Side-chain replacements in a minibinder against an Arthrobacter polyketide cyclase / dehydrase and lipid transport protein

The target, possibly a single domain of the Arthrobacter protein: MARIHQDITVDVPREDAYELWSRVELLPCFLRHLTSAVPLGDELVCFTTEIGRRRQFVARVRQHRPGHVIRWSCAEEPSHQGEITFVQVSHRRTRVDFTILWDPARMSETSGSLFRLDQLSVLEDLQEFKRLAEASRREEARHHRFLPRKSKDFHDLVSRILRGPNPASSRRTTPETGETPVDGAQPTPT

The starting minibinder, 93 residues long: SPNEPFSKEEVEAVEKIVDFYFAELTAIEKSGLSLQEKIRRAVAVFEKMLRELKKAAAELSAKAKSPKQRSYVSLLKDLIEDLEELKEALETA

Backbone model:
């Protein structure tokens, strides 16, 4: 059995990392040799790759442990199986492990070059996944901070409207010899 | 599926409404209008803004399925409540 294994730590919660991998239609966004992934129903997905030539294969993709482990297997050319695991390292950090296994004795000569994947190529794909996942998380956080921040901005703006223009410019009014003036009324610019 | 946020387009549509009306209120604040005229115009802007935001909140609430989507709707409803209170402050000034 031949094996490729790579890992990466991403600065997103485990559920967010898992969600991106579980949406198989999005895998081409970070798996560079994958041009499409089309769900067929019954846990089957049709993958299209372009590594020299365009090829298709159907794999069974299973959420073996939802939120933690996704597995896939393809029994026909190219025969292989794989696993992605998601382990929480901290509240906002996840370790992702990607493994592919195949038997070189069960591959035809014409399929042998389909797995020109190597450790570096897989690592580069995981690095792109990291970039996309962390960018998506930052964008979501910015949108969630927008509304409370704007609430404060509106409050400050209404306060300025009700106070009028610069209070210093209204200093021309001087109370004289009154016992009381005062200031009981709100300052109103003149 | 189970924790998917609203799309960028859905969220940006809300943010555009908010920024548009904030800019209109800013122009009123900076104008040379009297206090009473500023108040009258600001109330009218709040009324338009609240109608649009309440419509957006209702639409997003009806389609919200995930915890992240429901959390966003909650934040939007909190803003709407705050804006209602500010409108009342203008009306009673």
């Amino acid at each position: 059995m031949a094996r490729i294994h790579q890992d990466i730590t991403v600065d997103v919660p485990r559920e967010d990392a898992y969600e991106l991998w579980s949406r198989v239609e999005l895998l081409p966004c970070f798996l560079r040799h994958l041009t499409s992934a089309v769900p067929l129903g019954d846990e089957l997905v049709c993958f299209t790759t372009e590594i020299g030539r365009r090829r298709q294969f159907v794999a069974r993709v299973r959420q073996h442990r939802p939120g933690h482990v996704i597995r896939w297997s393809c029994a026909e050319e190219p025969s292989h199986q794989g696993e992605i695991t998601f382990v929480q390292v901290s509240h906002r950090r996840t370790r992702v492990d990607f493994t592919i296994l195949w038997d070189p004795a069960r591959m035809s000569e014409t399929s042998g070059s389909l797995f020109r994947l190597d450790q570096l190529s897989v690592l580069e794909d995981l690095q792109e996944f990291k970039r996309l996942a962390e960018a998506s998380r930052r964008e979501e956080a910015r949108h969630h901070r927008f509304l409370p921040r704007k609430s404060k901005d509106f409050h400050d703006l209404v306060s300025r409207i009700l106070r009028g223009p610069n209070p210093a410019s209204s200093r021309r009014t001087t109370p004289e010899t009154g016992e009381t003036p005062v200031d009981g009324a709100q300052p109103t610019p003149t | 599926s189970p924790n998917e946020p609203f799309s960028k387009e859905e969220v940006e549509a809300v943010e555009k409404i908010v920024d548009f009306y904030f800019a209109e209120l800013t122009a009123i604040e900076k104008s040379g209008l009297s206090l009473q005229e500023k108040i009258r115009r600001a109330v009218a802007v709040f009324e338009k803004m609240l109608r649009e935001l309440k419509k957006a909140a209702a639409e997003l609430s009806a389609k919200a399925k995930s915890p992240k989507q429901r959390s966003y709707v909650s934040l939007l409803k909190d803003l709407i409540e705050d804006l209602e209170e500010l409108k009342e402050a203008l009306e009673t000034a």

The site lay mainly on the target's helical stretch from Arg137 to Leu162, where Phe146, Leu147, Phe154, Leu157, Val158, Ile161 and Leu162 offered a greasy surface bordered by charged groups. Nearby were the target's loop residues His91 and Arg92. The binder met this surface with three helices. All structures and binding effects described here were inferred by computation, and none was observed in an experiment.

1. Phe22Val left predicted affinity about level with the starting design. In the binder's first helix, Phe22 had rested against the target's Asp153, Phe154 and Leu157, whereas the shorter valine reached only Phe154. The binder's Glu29 gained a salt bridge to the target's Arg160, and its Glu15 lost a hydrogen bond to His143. The full reach of the ring seemed dispensable, but with no gain the start remained the running best.

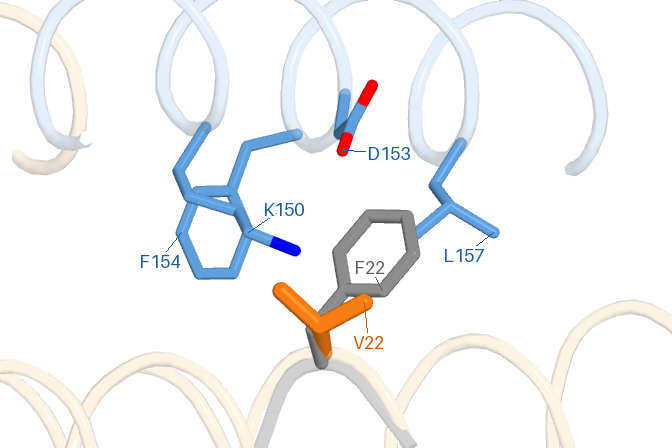
Phe22Val beside the target's Asp153, Phe154 and Leu157, with the old side chain in gray, the new one in orange and target residues in blue. Dashes in these pictures mark polar contacts in a single prediction; some don't hold up in repeat predictions, and the text doesn't count them.

2. With Pro5Ala/Asp82Gln, the modelled interaction was essentially unchanged. Alanine in the binder's opening loop only grazed the target's Glu140, which proline had leaned on. In the third helix, the longer Gln82 traded aspartate's hydrogen bond to the target's Ser151 for a hydrogen bond and packing with His155. One polar partner may simply have substituted for another, and neither replacement was kept.

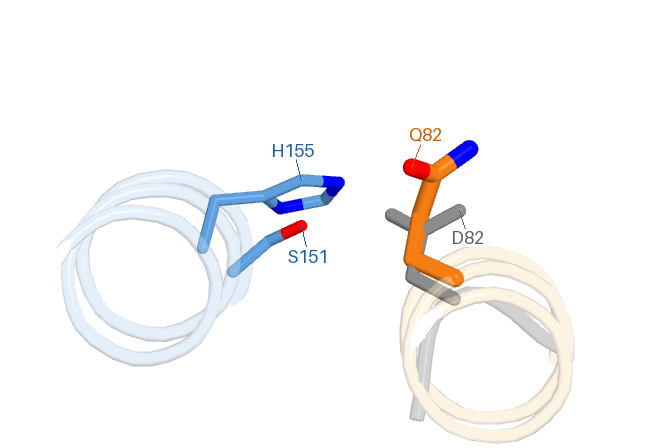
Asp82Gln with the target's Ser151 and His155.

3. Glu15Tyr/Leu35Ser tied with the running best by the score and was set aside. Tyr15, in the first helix, preserved glutamate's hydrogen bond to the target's His143 and its contact with Phe146, and also lay against His143. Position 35, in the second helix, was peripheral either way: leucine brushed the target's Ile161 and Leu162, and serine brushed Gly164 and Pro165.

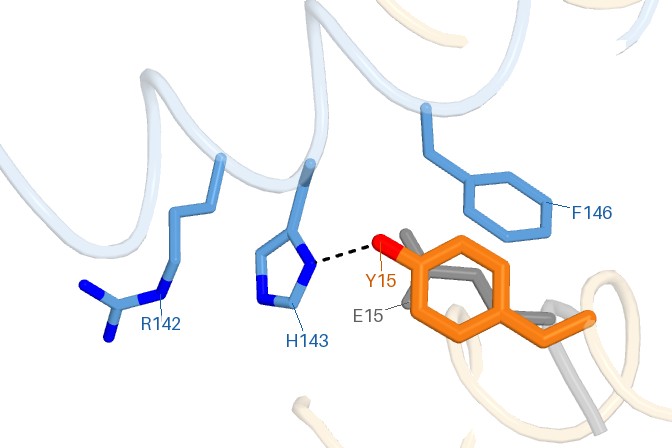
Glu15Tyr near the target's Arg142, His143 and Phe146.

4. Lys38Arg made no appreciable difference to predicted affinity. Lysine in the second helix had hardly reached the target's Ile161, while arginine hydrogen-bonded to that residue's backbone. The binder also gained packing from Leu25 and Leu35 and a salt bridge from Glu29 to the target's Arg160. The contacts did not explain why these additions brought no benefit, and Lys38 stayed.

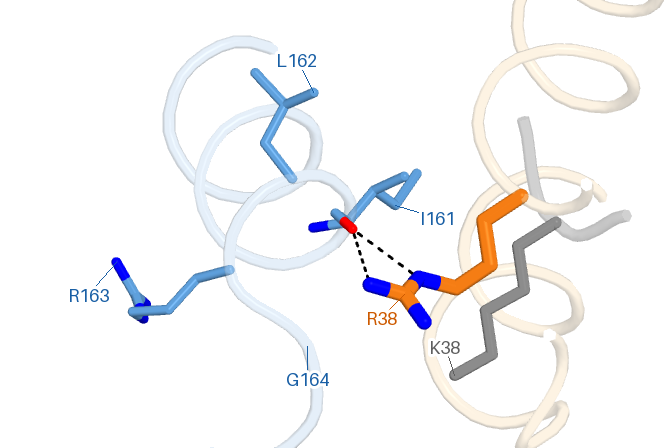
Lys38Arg alongside the target's Ile161, Leu162, Arg163 and Gly164.

5. The modelled interaction held steady after Phe22Tyr/Ala42Ser, so the running best did too. Tyrosine covered the same target residues as phenylalanine, namely Asp153, Phe154 and Leu157. Serine in the second helix, like alanine, was only just in reach of the target's Ile161. Each replacement added a hydroxyl, and neither found a hydrogen-bonding partner on the target.

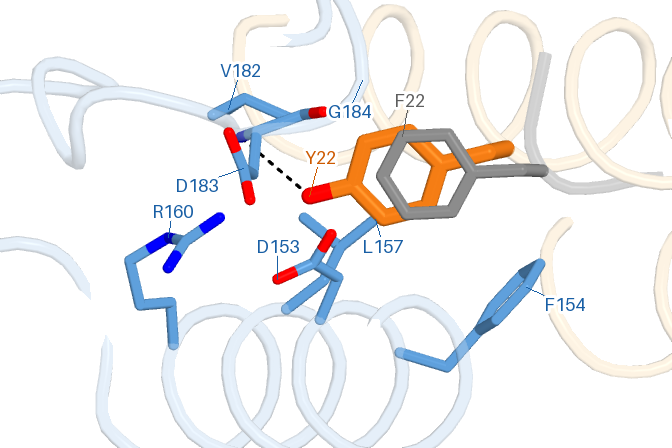
Phe22Tyr with target residues including Asp153, Phe154, Leu157 and Arg160.

6. Leu75Phe raised predicted affinity and became the running best. Leucine in the third helix had touched only the target's His144, but the ring spread across Arg137, Glu140, Ala141 and His144. A broad aromatic face can lie against a histidine ring and the carbon stems of charged side chains, so it probably filled this patch better. New hydrogen bonds appeared nearby, from the binder's Ser71 to the target's Glu140 and from Ser74 to His91 and Arg137, although the binder's Val11 left His143.

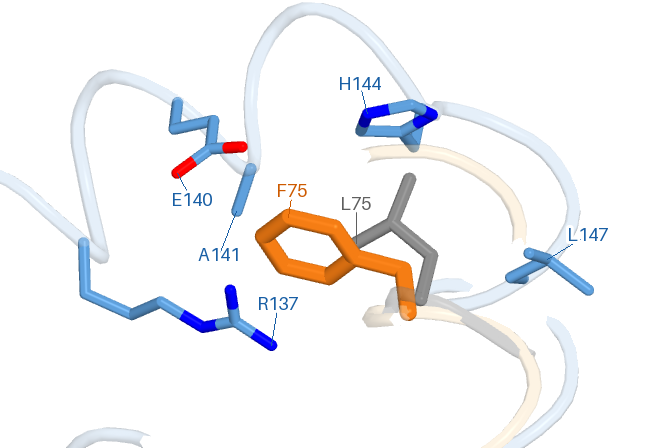
Leu75Phe among the target's Arg137, Glu140, Ala141 and His144, with the old binder laid onto the new pose.

7. Met49Gln/Asp82Ile was superior by the score, and both replacements joined Phe75 in the running best. Gln49, in the second helix, sat against the target's Phe154 as methionine had. Asp82 had by now been making a salt bridge to the target's Arg92 as well as its hydrogen bond to Ser151; isoleucine gave up both and packed against Arg92. The neighboring binder residue Glu81 gained a hydrogen bond to the backbone of the target's His91. A closer fit to that loop may have outweighed the lost polar bonds, but neither replacement was tested alone, so the credit could not be divided.

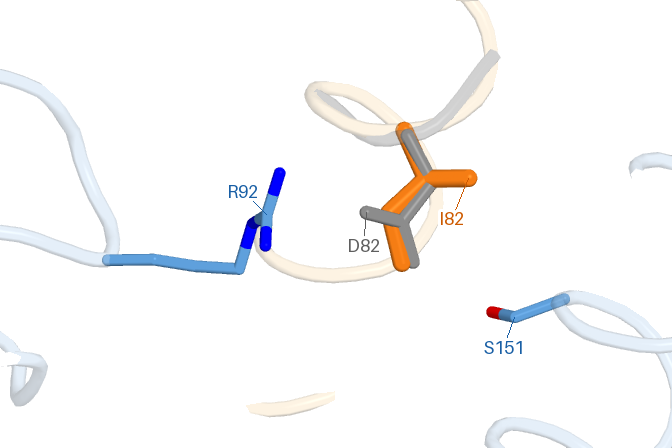
Asp82Ile with the target's Arg92 and Ser151.

8. For Asp19Asn/Leu79Phe, predicted affinity stayed roughly where it was, and the pair was not adopted. In the first helix, Asn19 remained against the target's Phe146 and turned a salt bridge with Lys150 into a neutral hydrogen bond. In the third, Phe79 extended leucine's contact with the target's Ser151 to Leu147, Lys150 and Phe154. From this pair alone, both replacements could have been neutral, or a gain could have cancelled a loss.

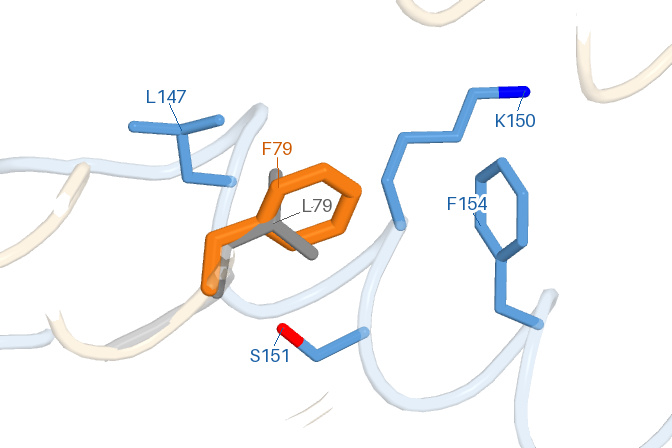
Leu79Phe, from the paired replacement, near the target's Leu147, Lys150, Ser151 and Phe154.

9. Leu79Phe by itself was level with the running best by the score, and Leu79 was retained. The ring again reached the target's Leu147, Lys150 and Phe154 in addition to Ser151. This argued against a hidden gain in the previous trial and suggested that Asn19 had cost little there. Unlike at position 75, touching more of the target brought no predicted advantage.

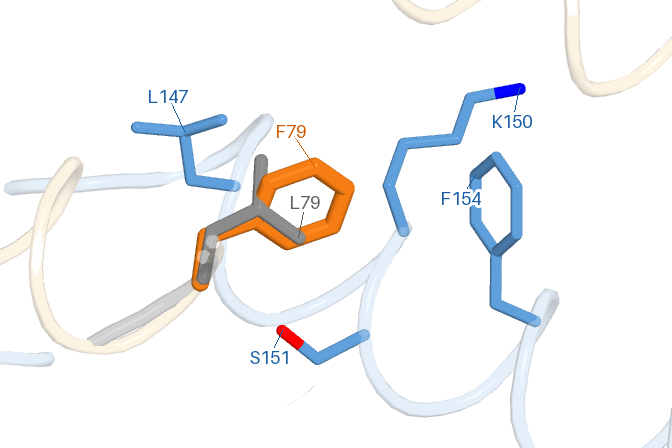
Leu79Phe as a single replacement, with the target's Leu147, Lys150, Ser151 and Phe154.

10. Ser74Glu made the modelled interaction much weaker and was dropped. Serine in the third helix had hydrogen-bonded to the target's Arg137 and, through a backbone bond, to His91. Glutamate held no lasting contact, even though its charge might have suited an arginine. The binder's Glu81 also lost its bonds to the backbone of the target's His91 and Arg92, and Leu76 came off Leu147. The longer side chain probably could not fit where serine had tucked in.

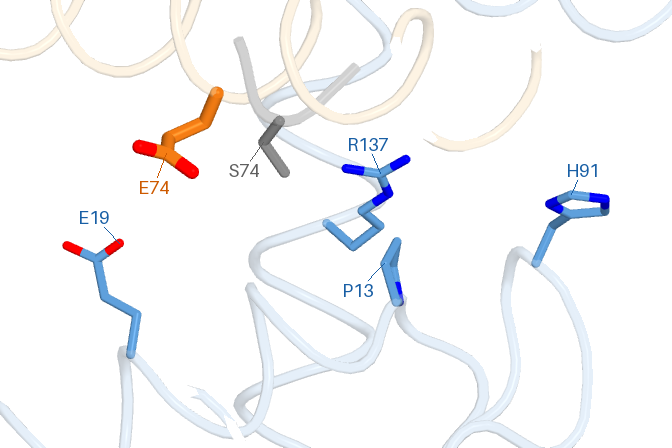
Ser74Glu with the target's Pro13, Glu19, His91 and Arg137.

11. Predicted affinity fell with Glu29Asp, so glutamate was kept. In the first helix it had lain across the target's Leu157, Arg160 and Ile161. Aspartate, one methylene shorter, still touched Leu157 and Ile161 but exchanged the packing on Arg160 for a salt bridge. The longer carbon stem was plausibly worth more than an ion pair, which must compete with water.

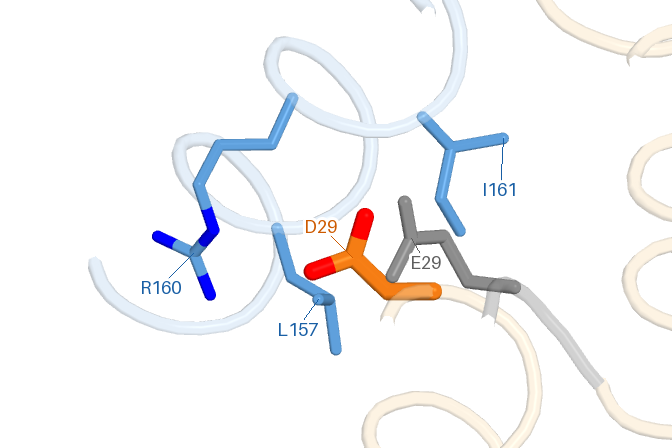
Glu29Asp against the target's Leu157, Arg160 and Ile161.

12. Glu15Leu was far inferior by the score and went no further. Leucine touched the target's Phe146 just as glutamate had, but the binder's Val18 and Asp19 both lost that ring, and Leu76 lost Leu147. The branched side chain may have disturbed how the first helix sat, though its own contacts did not explain so large a drop. Charge was not obviously required, since tyrosine had been tolerated in an earlier pair.

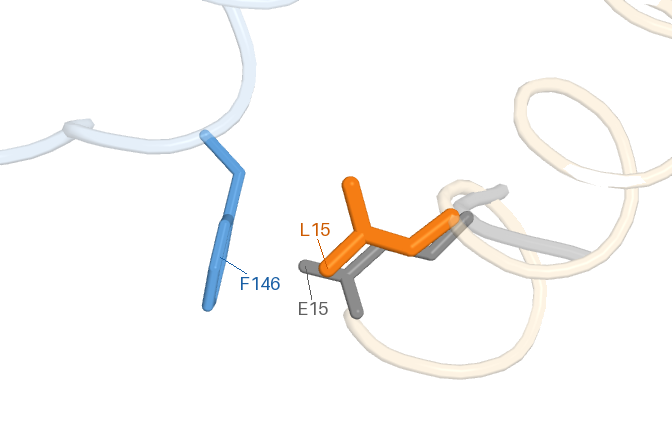
Glu15Leu next to the target's Phe146.

13. Asp78Arg sent predicted affinity sharply down and was discarded. Aspartate in the third helix had formed a salt bridge with the target's Arg137, hydrogen-bonded to His91 and packed against His91 and Arg92. Arginine kept none of this, and hydrogen bonds from the binder's Ser71 and Ser74 went too. A long positive side chain between two target arginines was probably both repelled and crowded.

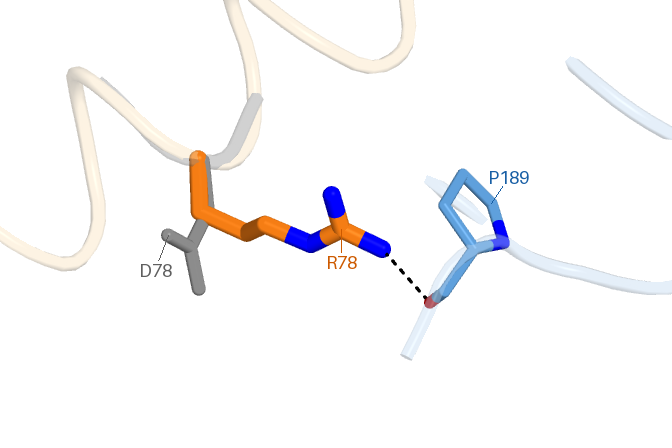
Asp78Arg and the target's Pro189, with the old binder laid onto the new pose.

14. The modelled interaction became far weaker with Lys38Arg/Leu83Ala, and neither was carried forward. Arg38 again bonded to the backbone of the target's Ile161, with the same neighboring gains as before. Alanine in the third helix was too short to keep leucine's contact with the target's Phe154, and the binder's Ser71 lost its bond to Glu140. A gap beside Phe154 was the likelier cause, but Arg38 had been neutral alone only in the starting design, so the blame was uncertain.

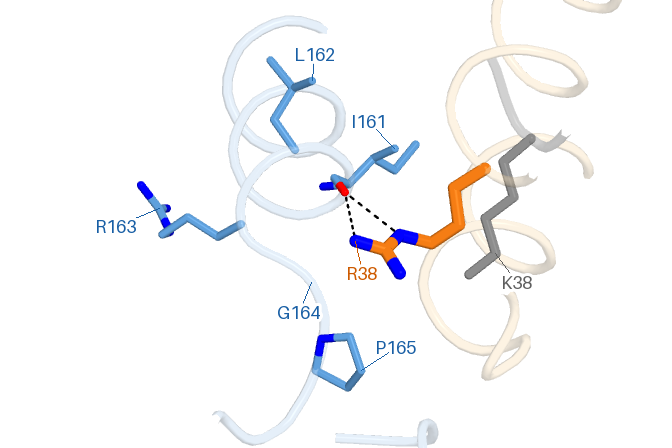
Lys38Arg near the target's Ile161, Leu162, Arg163, Gly164 and Pro165.

15. Asp19Asn/Lys38Arg came out inferior by the score, leaving the running best in place. Asn19 still touched the target's Phe146 but this time made no bond to Lys150 in place of the salt bridge. Arg38 repeated its backbone bond to Ile161, while the binder's Phe46 slipped off the target's Phe154. Either loss may have mattered; both replacements had appeared in neutral trials, and neither could be singled out.

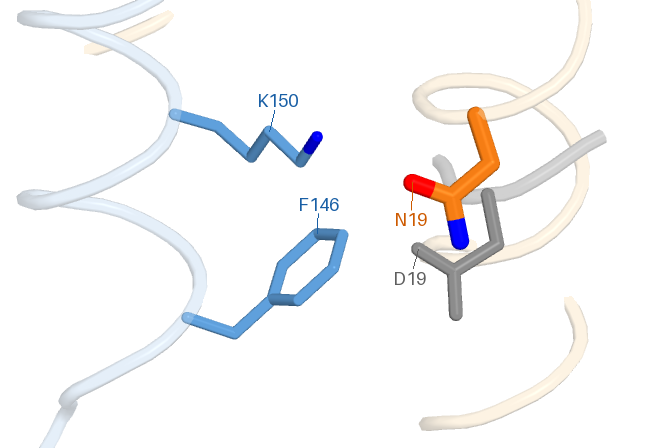
Asp19Asn with the target's Phe146 and Lys150.

16. With Leu76Met/Glu85Pro, predicted affinity fell steeply, and the pair was rejected. Both positions were in the third helix. Methionine only skimmed the target's Leu147, on which leucine had rested, and proline lost glutamate's salt bridge to Arg92. The binder shifted on the target, shedding hydrogen bonds from Ser71 and Ser74 while regaining first-helix contacts with His143. Proline lacks the backbone NH that a helix needs and may have distorted it, though Met76 could also have contributed.

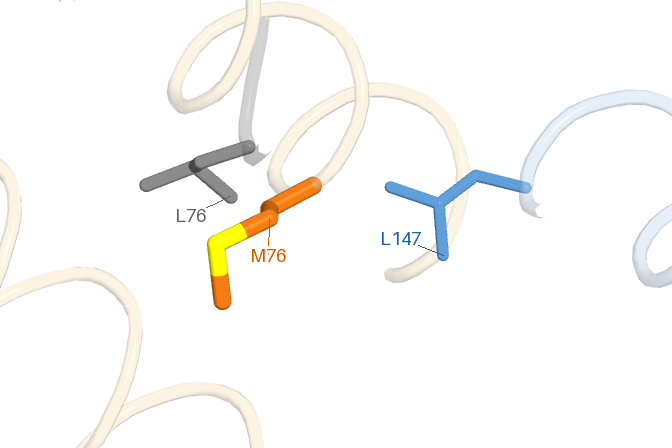
Leu76Met beside the target's Leu147.

The best design overall came from trial 7 and carried Met49Gln/Leu75Phe/Asp82Ile. It was far superior to the start by the score, and its interface was predicted with confidence.

Its sequence: SPNEPFSKEEVEAVEKIVDFYFAELTAIEKSGLSLQEKIRRAVAVFEKQLRELKKAAAELSAKAKSPKQRSYVSFLKDLIEILEELKEALETA

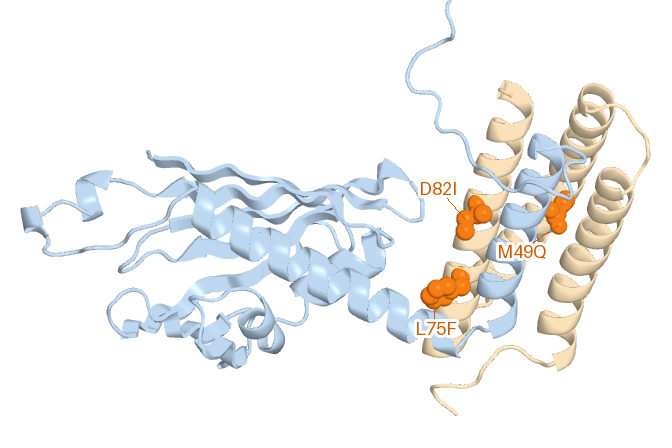
The final complex, with the target in pale blue, the binder in pale orange and the side chains that differ from the start as orange spheres.

The predictions favored a binder that covered the target's greasy helical surface and also held its His91 and Arg92 loop. On the binder's third helix, that meant an aromatic ring at 75 over the target's Arg137 to His144 patch, a small hydrogen-bonding serine at 74 and an acidic Asp78 facing Arg137. The binder's Glu81, Ile82 and Glu85 gathered around the target's Arg92, although Ile82 was favored only in company with Gln49.

Along the greasy surface, the favored design placed Val18, Phe22, Leu25, Phe46, Leu83 and Leu86 around the target's Phe154, with Leu76 on Leu147 and Leu90 on Val158 and Leu162. At the edges it kept glutamates at binder positions 15 and 29, and Asp19 paired with the target's Lys150. Binder positions 22 and 79 tolerated changes in size without a predicted gain.

The predictions disfavored glutamate at binder position 74, arginine at 78, leucine at 15 and a shorter acid at 29. On the less direct evidence of paired replacements, they also argued against shrinking Leu83 or putting proline into the third helix. Extra contacts or a new salt bridge did not by themselves ensure a stronger modelled interaction.